A serine in an Asp-Ser-Leu motif, where carrier proteins typically bear their phosphopantetheine arm, marks one end of the site on the phosphopantetheine-binding protein of Isosphaera pallida. The binder is a helical miniprotein of 87 residues. All structures here are predicted, and every effect on binding is a computational judgement of the modelled interface, not a measurement.

Target sequence: MTMRTTPPISGSAVADDLLSQVADEVRRAAKLPADRIMQPSSRLVEDLGIDSLDLVGVMLQVQDRFGVEIDDDDVVKLTTLEALTTYVAQRLPQV

Starting design: QRKKLSEEERRRFRREIRKKMEELAKRLRKRKRYKYLNEGYVRKYVNILVKLEAERDKSFKNIDEEEEKELVKEFSKELLRRLKEAQ

Structure prediction before any mutation:
């Protein structure tokens, strides 16, 4: 029997990679067009045009995709892509 | 300051939430991302919807906590029912 240990995972570019993954999920969940500019400072409602019903879906899909709990009271504060990404980063398992 | 809604305010708020809940049910079915939902997950969905609607219309921001819980409970059961009927 041959046992192989996985080498320690050196970090990917955590901030940029996570932002990209969150942006992908937001685009998918809200059905944003491929040509919609998404920047860290982009406001989900005002800049990206996500309506309130799709915003609920976005938050739940992000919660499910990354295995994090999004507090219902915090949803109204998560107004930009970077705010949402930072929130997710803070709740991921210790890095 | 928490306060109870007037009867007219309550009817208006319920009408708005019901309208959004029915549209939410349509969107969830169309996307098929929530094929298997339990009442707890659906309740979280409805609770977020109620909080966003209360933020949008300031007259509802300080809705009584018990009234809010009853609305969430009622509409969570209705949403779950509509999702199951689509199957």
């Amino acid at each position: 029997m041959t046992m192989r240990t996985t080498p320690p995972i050196s970090g990917s570019a955590v901030a940029d990679d996570l932002l990209s993954q969150v942006a992908d999920e937001v685009r998918r969940a809200a059905k944003l067009p491929a040509d919609r500019i998404m920047q860290p400072s982009s406001r989900l409602v005002e800049d990206l045009g996500i309506d309130s019903l799709d915003l609920v879906g976005v938050m739940l899909q992000v919660q499910d995709r990354f295995g994090v709990e999004i507090d219902d009271d915090d949803v109204v504060k998560l107004t930009t892509l970077e705010a949402l990404t930072t929130y997710v980063a803070q709740r991921l398992p210790q890095v | 300051q928490r306060k109870k809604l007037s009867e007219e305010e309550r009817r208006r708020f319920r009408r708005e939430i019901r309208k959004k809940m029915e549209e939410l049910a349509k969107r969830l079915r169309k996307r098929k991302r929530y094929k298997y939902l339990n009442e707890g997950y659906v309740r979280k969905y409805v609770n977020i919807l109620v909080k966003l609607e209360a933020e949008r219309d300031k007259s509802f921001k300080n809705i009584d906590e018990e009234e809010e819980k009853e609305l969430v409970k009622e509409f969570s059961k209705e949403l779950l029912r509509r999702l199951k009927e689509a199957q």

The target's serine is S52. Beside it runs a hydrophobic strip that includes L53, V56, M59, L60 and V75, bordered by the acidic D54, D64, E69, D72 and D73. The binder's first helix meets the S52 end, and its second lies along the strip. Each step alters the working design, the best so far, and is compared with it.

The first step, E85A, changes a residue of the binder's third helix that has no steady contact with the target. The modelled interaction is essentially unchanged. Alanine makes no contact either, and although the binder's R33 and Y41 lose their hydrogen bonds to the target's Q61 and D64, these appear dispensable. The starting sequence remains the working design.

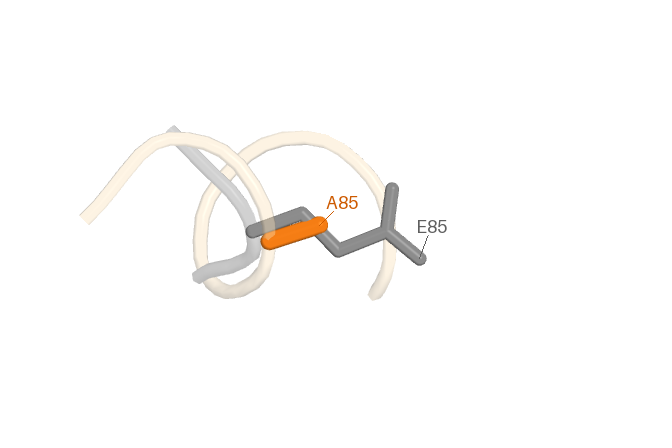
E85A, with no target residue near enough to draw; close-ups show the old side chain in gray, the new in orange and target residues in blue. Throughout, dashed lines are the polar contacts of just the one model drawn; only those that persist from model to model count as bonds in the text.

K44L replaces a second-helix lysine that rests against the target's L60 and Q63, forms salt bridges with E69 and D72, and hydrogen-bonds to the backbone of I70. The modelled interaction gets weaker, and the substitution is dropped. The variant cannot be placed with confidence, but a plausible cause is that leucine offers these polar groups nothing to bond with.

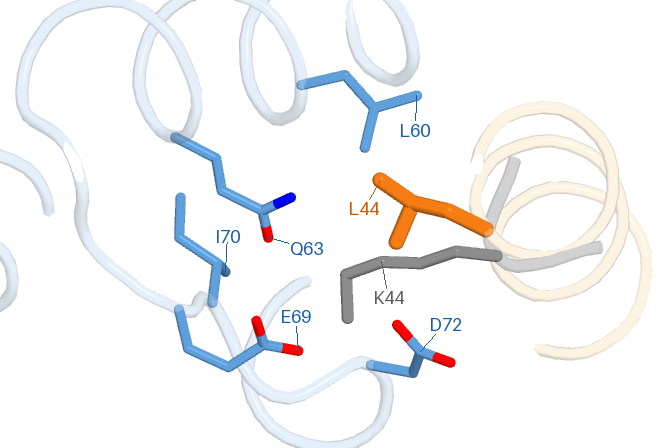
K44L beside the target's L60, Q63, E69, I70 and D72.

Next, Y45E removes a binder ring that lies across the target's V56 and L60. The calculation shows no real preference, so tyrosine stays. Glutamate still touches L60 but not V56, suggesting that the ring is not essential here.

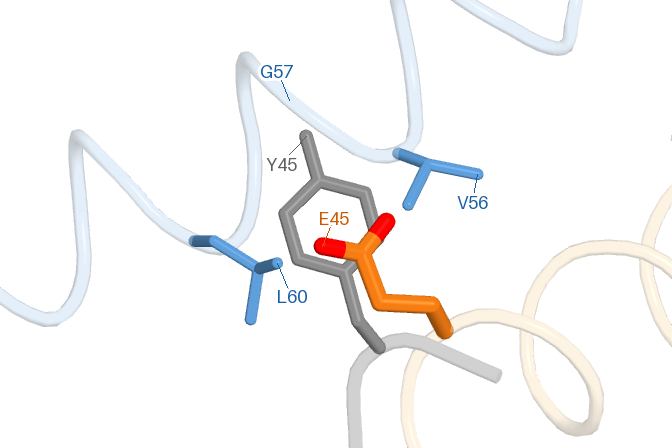
Y45E near the target's V56, G57 and L60.

The following step pairs Y45R, at that same tyrosine, with E23Y, at a first-helix glutamate in contact with the target's L53. The modelled interface deteriorates sharply, and both are discarded. No reliable pose emerges, and the loss cannot be assigned to either substitution alone.

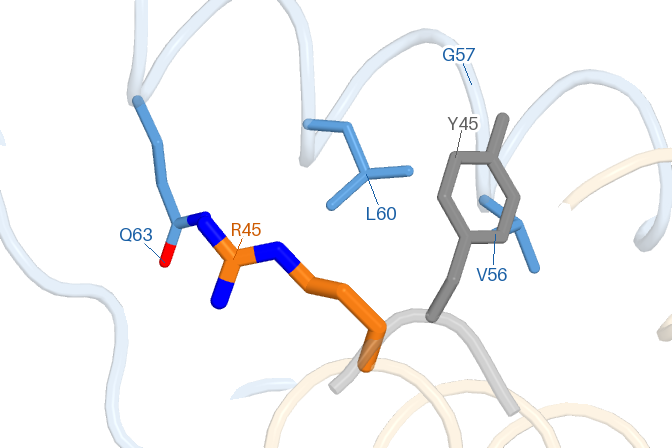
Y45R with the target's V56, G57, L60 and Q63.

K44Q returns to the binder lysine that reaches the target's L60, Q63, E69, I70 and D72. Predicted affinity holds about level, and the working design keeps its lysine. Glutamine gives up the salt bridges but stays against L60 and hydrogen-bonds to Q63 and D72; elsewhere, the binder's K20 loses its bond to the target's S52. Taken with the leucine result, this suggests that position 44 needs hydrogen-bonding ability more than charge.

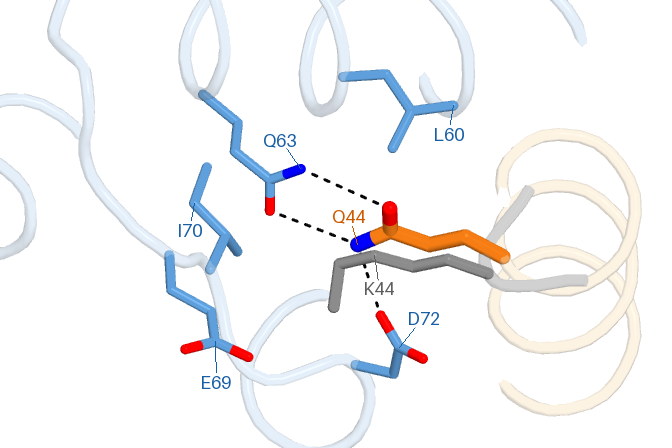
K44Q among the target's L60, Q63, E69, I70 and D72.

With Y45L, the binder tyrosine covering the target's V56 and L60 becomes aliphatic. The modelled interface neither improves nor deteriorates, and leucine is not adopted. Like glutamate, it retains only the L60 contact, which may be all this position has to supply.

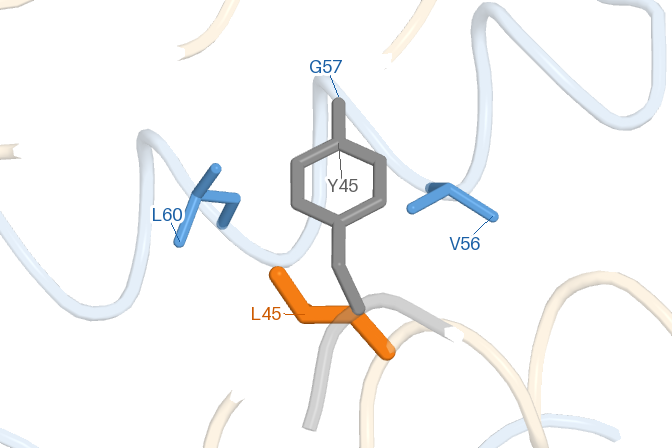
Y45L next to the target's V56, G57 and L60.

K51E reverses the charge of a second-helix lysine that leans on the target's D72 and D73 and forms a salt bridge with the latter. This is expected to reduce affinity and is not kept. The pose becomes uncertain, probably because the new carboxylate is repelled by the aspartates.

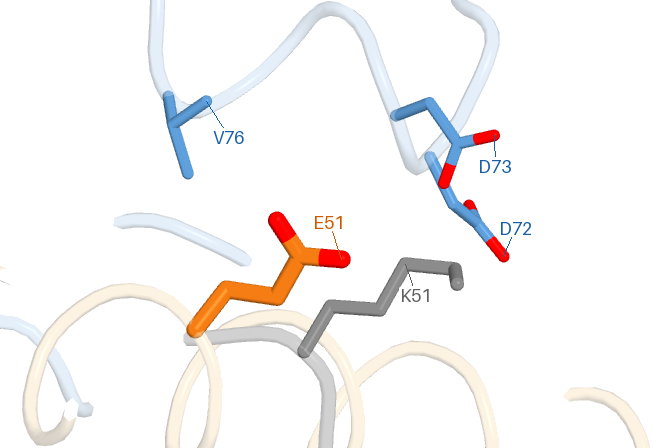
K51E facing the target's D72, D73 and V76.

E23M and Y41D then alter the binder glutamate on the target's L53 and a second-helix tyrosine that touches L60 and hydrogen-bonds to D64. The modelled interaction stays much as it was, and neither is carried forward. Methionine keeps the L53 contact, while aspartate has no steady partner. The binder's R31 now pairs with the target's D64, which may offset the lost tyrosine contacts.

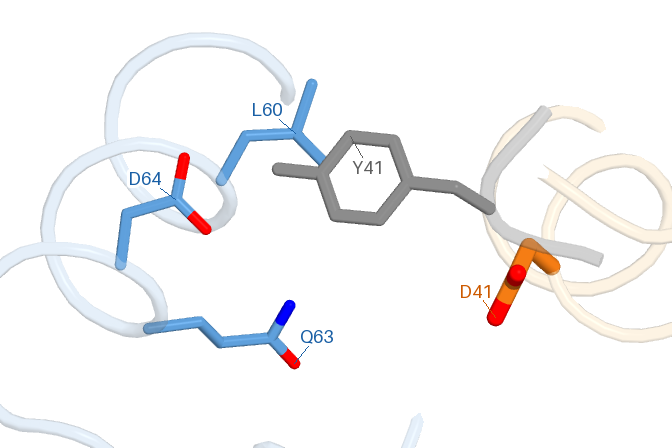
Y41D alongside the target's L60, Q63 and D64.

R33E and L52E change a binder loop arginine bonded to the target's Q61 and a second-helix leucine resting on the target's V75. The calculation strongly disfavors the pair, which is set aside, and gives no trustworthy pose. Placing a carboxylate on the hydrophobic strip is a likely cost, though added negative charge near an acidic target could also matter, and the two effects are not separated.

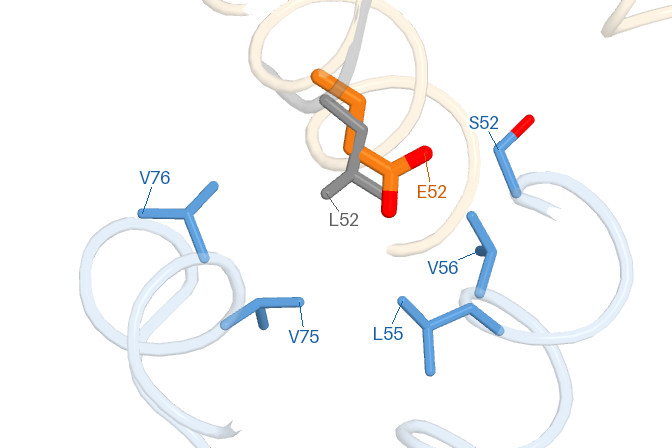
L52E with the target's S52, L55, V56, V75 and V76.

I48M concerns the middle of the binder's second helix, where isoleucine contacts the target's V56, L60, D72 and V75. The modelled interaction gets much stronger, and this variant becomes the working design. Methionine keeps D72 and V75 but exchanges V56 and L60 for M59 and I70. Its longer, unbranched chain probably reaches into a hydrophobic recess that isoleucine only covers. Around it, the binder's L28 settles on the target's L60, R31 pairs with D64 and K44 bonds to Q63, while R27, R33 and Y41 lose polar links to D51, Q61 and D64, respectively.

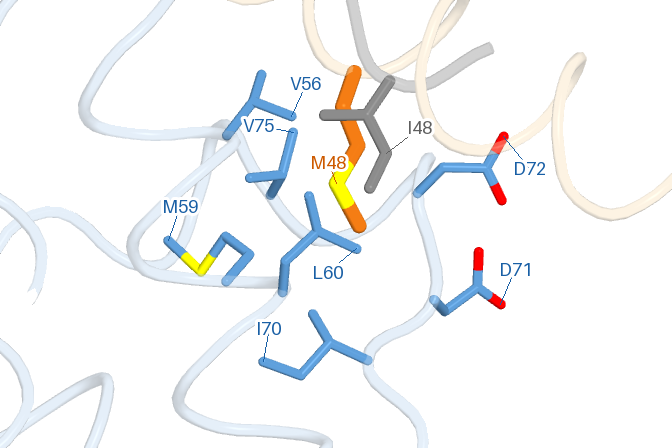
I48M amid the target's V56, M59, L60, I70, D72 and V75.

On this background, E55D shortens a second-helix glutamate that lies against the target's V76. Predicted affinity falls steeply, so glutamate is retained. Aspartate still touches V76, and the local contacts do not explain the drop. Further away, the binder's L28 leaves the target's L60 and Y45 loses a hydrogen bond to Q63, hinting at a shifted pose.

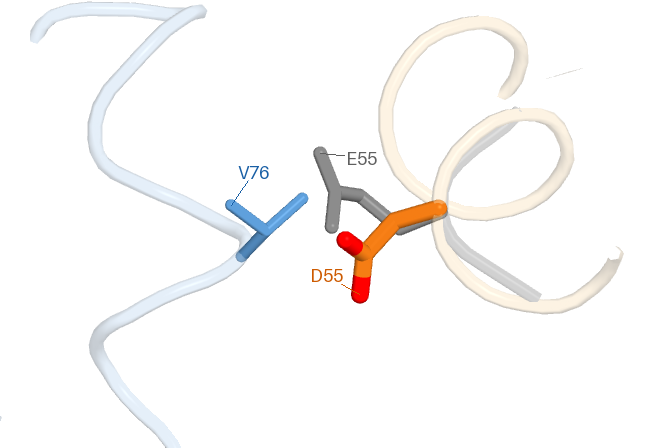
E55D beside the target's V76.

R33K and E55K together replace the binder's loop arginine, now without a steady partner, and the glutamate on the target's V76. The calculation rates this about equal to the working design, which stands. K33 forms a salt bridge with the target's D64 and K55 hydrogen-bonds to the backbone of V76, with no evident net benefit.

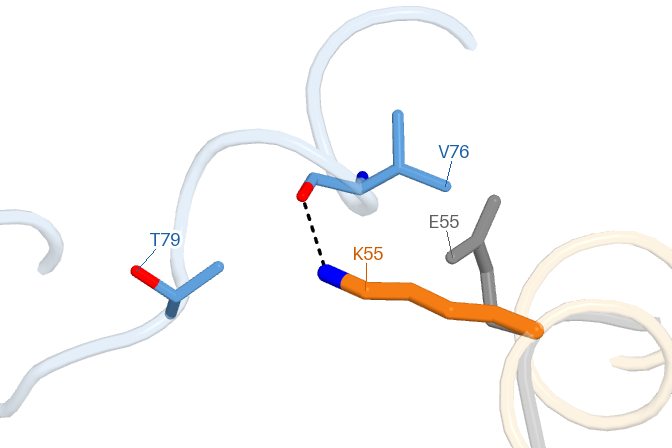
E55K, from the R33K and E55K variant, near the target's V76 and T79.

E55K is then made alone, at the same glutamate against the target's V76. Again the modelled interaction barely moves, and lysine is not taken up. The backbone hydrogen bond to V76 recurs, so the binder's position 55 seems not to require a negative charge.

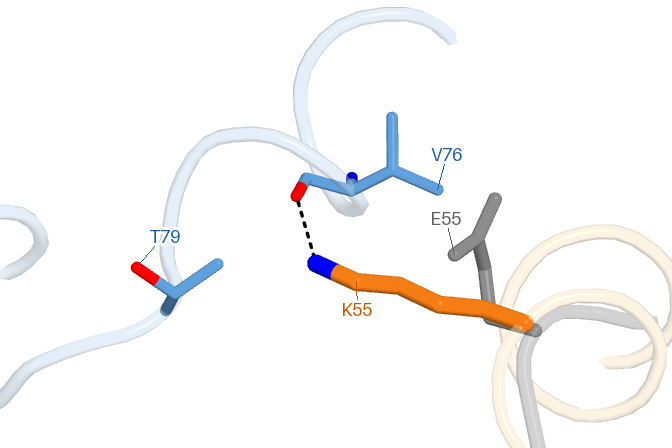
E55K on its own, with the target's V76 and T79.

Another step combines Y41E, at a binder tyrosine that now only grazes the target's L60, with E55D at the V76 contact. The pair is predicted to leave affinity about the same and is not retained. E41 has no steady contact and D55 stays on V76, while the binder's R31 gains a contact with the target's Q61 and Y34 bonds to the backbone of L60. This rearrangement might compensate for E55D, but its earlier penalty evidently depends on context.

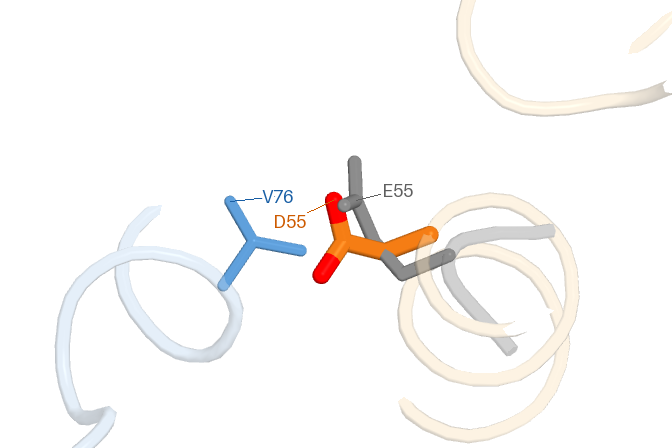
E55D, from the Y41E and E55D variant, against the target's V76.

L5A and R56Y change a loop leucine near the binder's N-terminus and a second-helix arginine, neither in steady contact with the target. The modelled interface improves, and both enter the working design. A5 remains out of contact, whereas the binder's Y56 lies against V45 in a target loop. This extension of the hydrophobic interface is the likelier explanation, although neither substitution is tested alone.

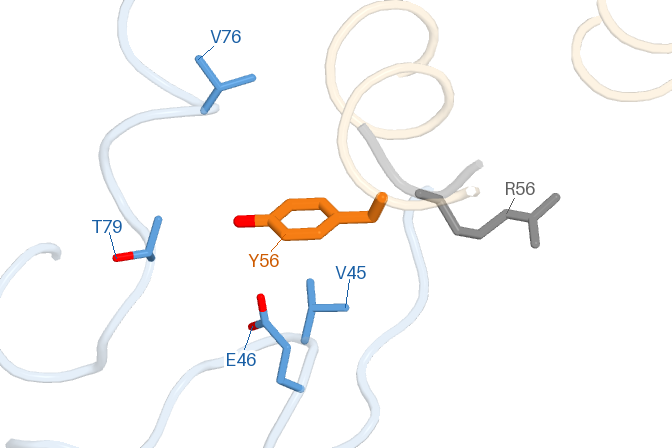
R56Y near the target's V45, E46, V76 and T79.

K20I replaces a first-helix lysine that hydrogen-bonds to the target's S52 and touches L53. The modelled interaction gets far weaker, and lysine stays. Isoleucine keeps L53 but cannot bond to the serine, and further along the helix the binder's L28 and R31 lose the target's L60, with R31 also releasing D64. Because the serine bond vanished without penalty in the K44Q variant, the wider shift of this helix may matter as much as the bond itself.

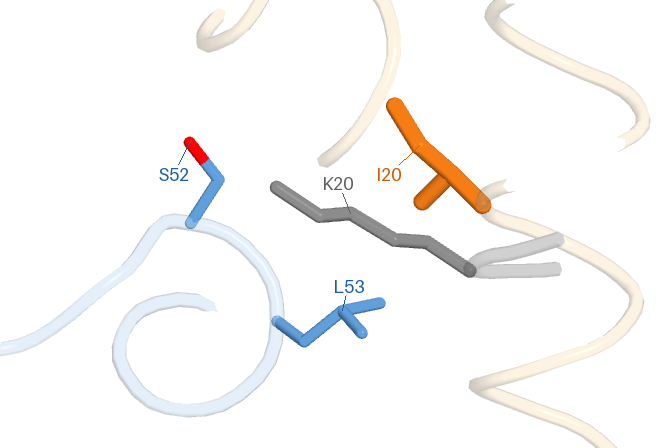
K20I beside the target's S52 and L53.

The best design overall carries L5A, I48M and R56Y. Its interface is confidently predicted, and the calculation favors it by a large margin over the start.

Final design: QRKKASEEERRRFRREIRKKMEELAKRLRKRKRYKYLNEGYVRKYVNMLVKLEAEYDKSFKNIDEEEEKELVKEFSKELLRRLKEAQ

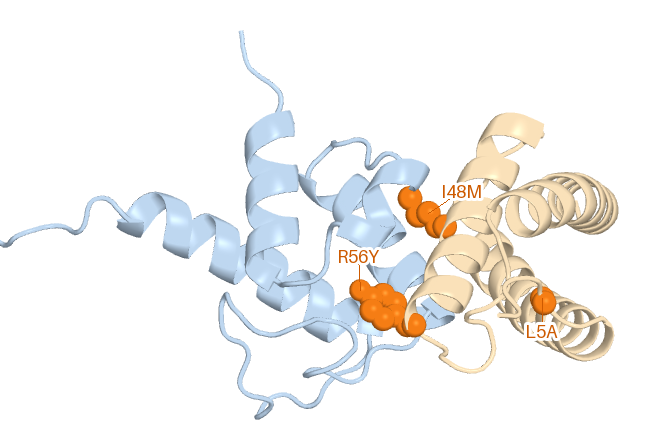
The final complex, with the target in pale blue, the binder in pale orange and side chains that differ from the start as orange spheres.

For this target, the predictions favor a helix laid along the hydrophobic strip, with a long, flexible nonpolar side chain at binder position 48 reaching the target's M59 and I70. The binder's L28, L49 and L52 cover the neighboring surface, and an aromatic residue at 56 probably helps by reaching the target's V45. At the rim, they favor lysine at binder position 20 beside the target's S52, a hydrogen-bonding residue such as lysine or glutamine at 44, and lysine over glutamate at 51, facing the target's D72 and D73. Binder positions 41 and 45 accept several replacements, and 55 takes glutamate or lysine more reliably than aspartate. The predictions argue against purely hydrophobic replacements at 20 and 44, an acid at 51 and, less certainly, a charge at 52. The combination of E23Y and Y45R is likewise disfavored.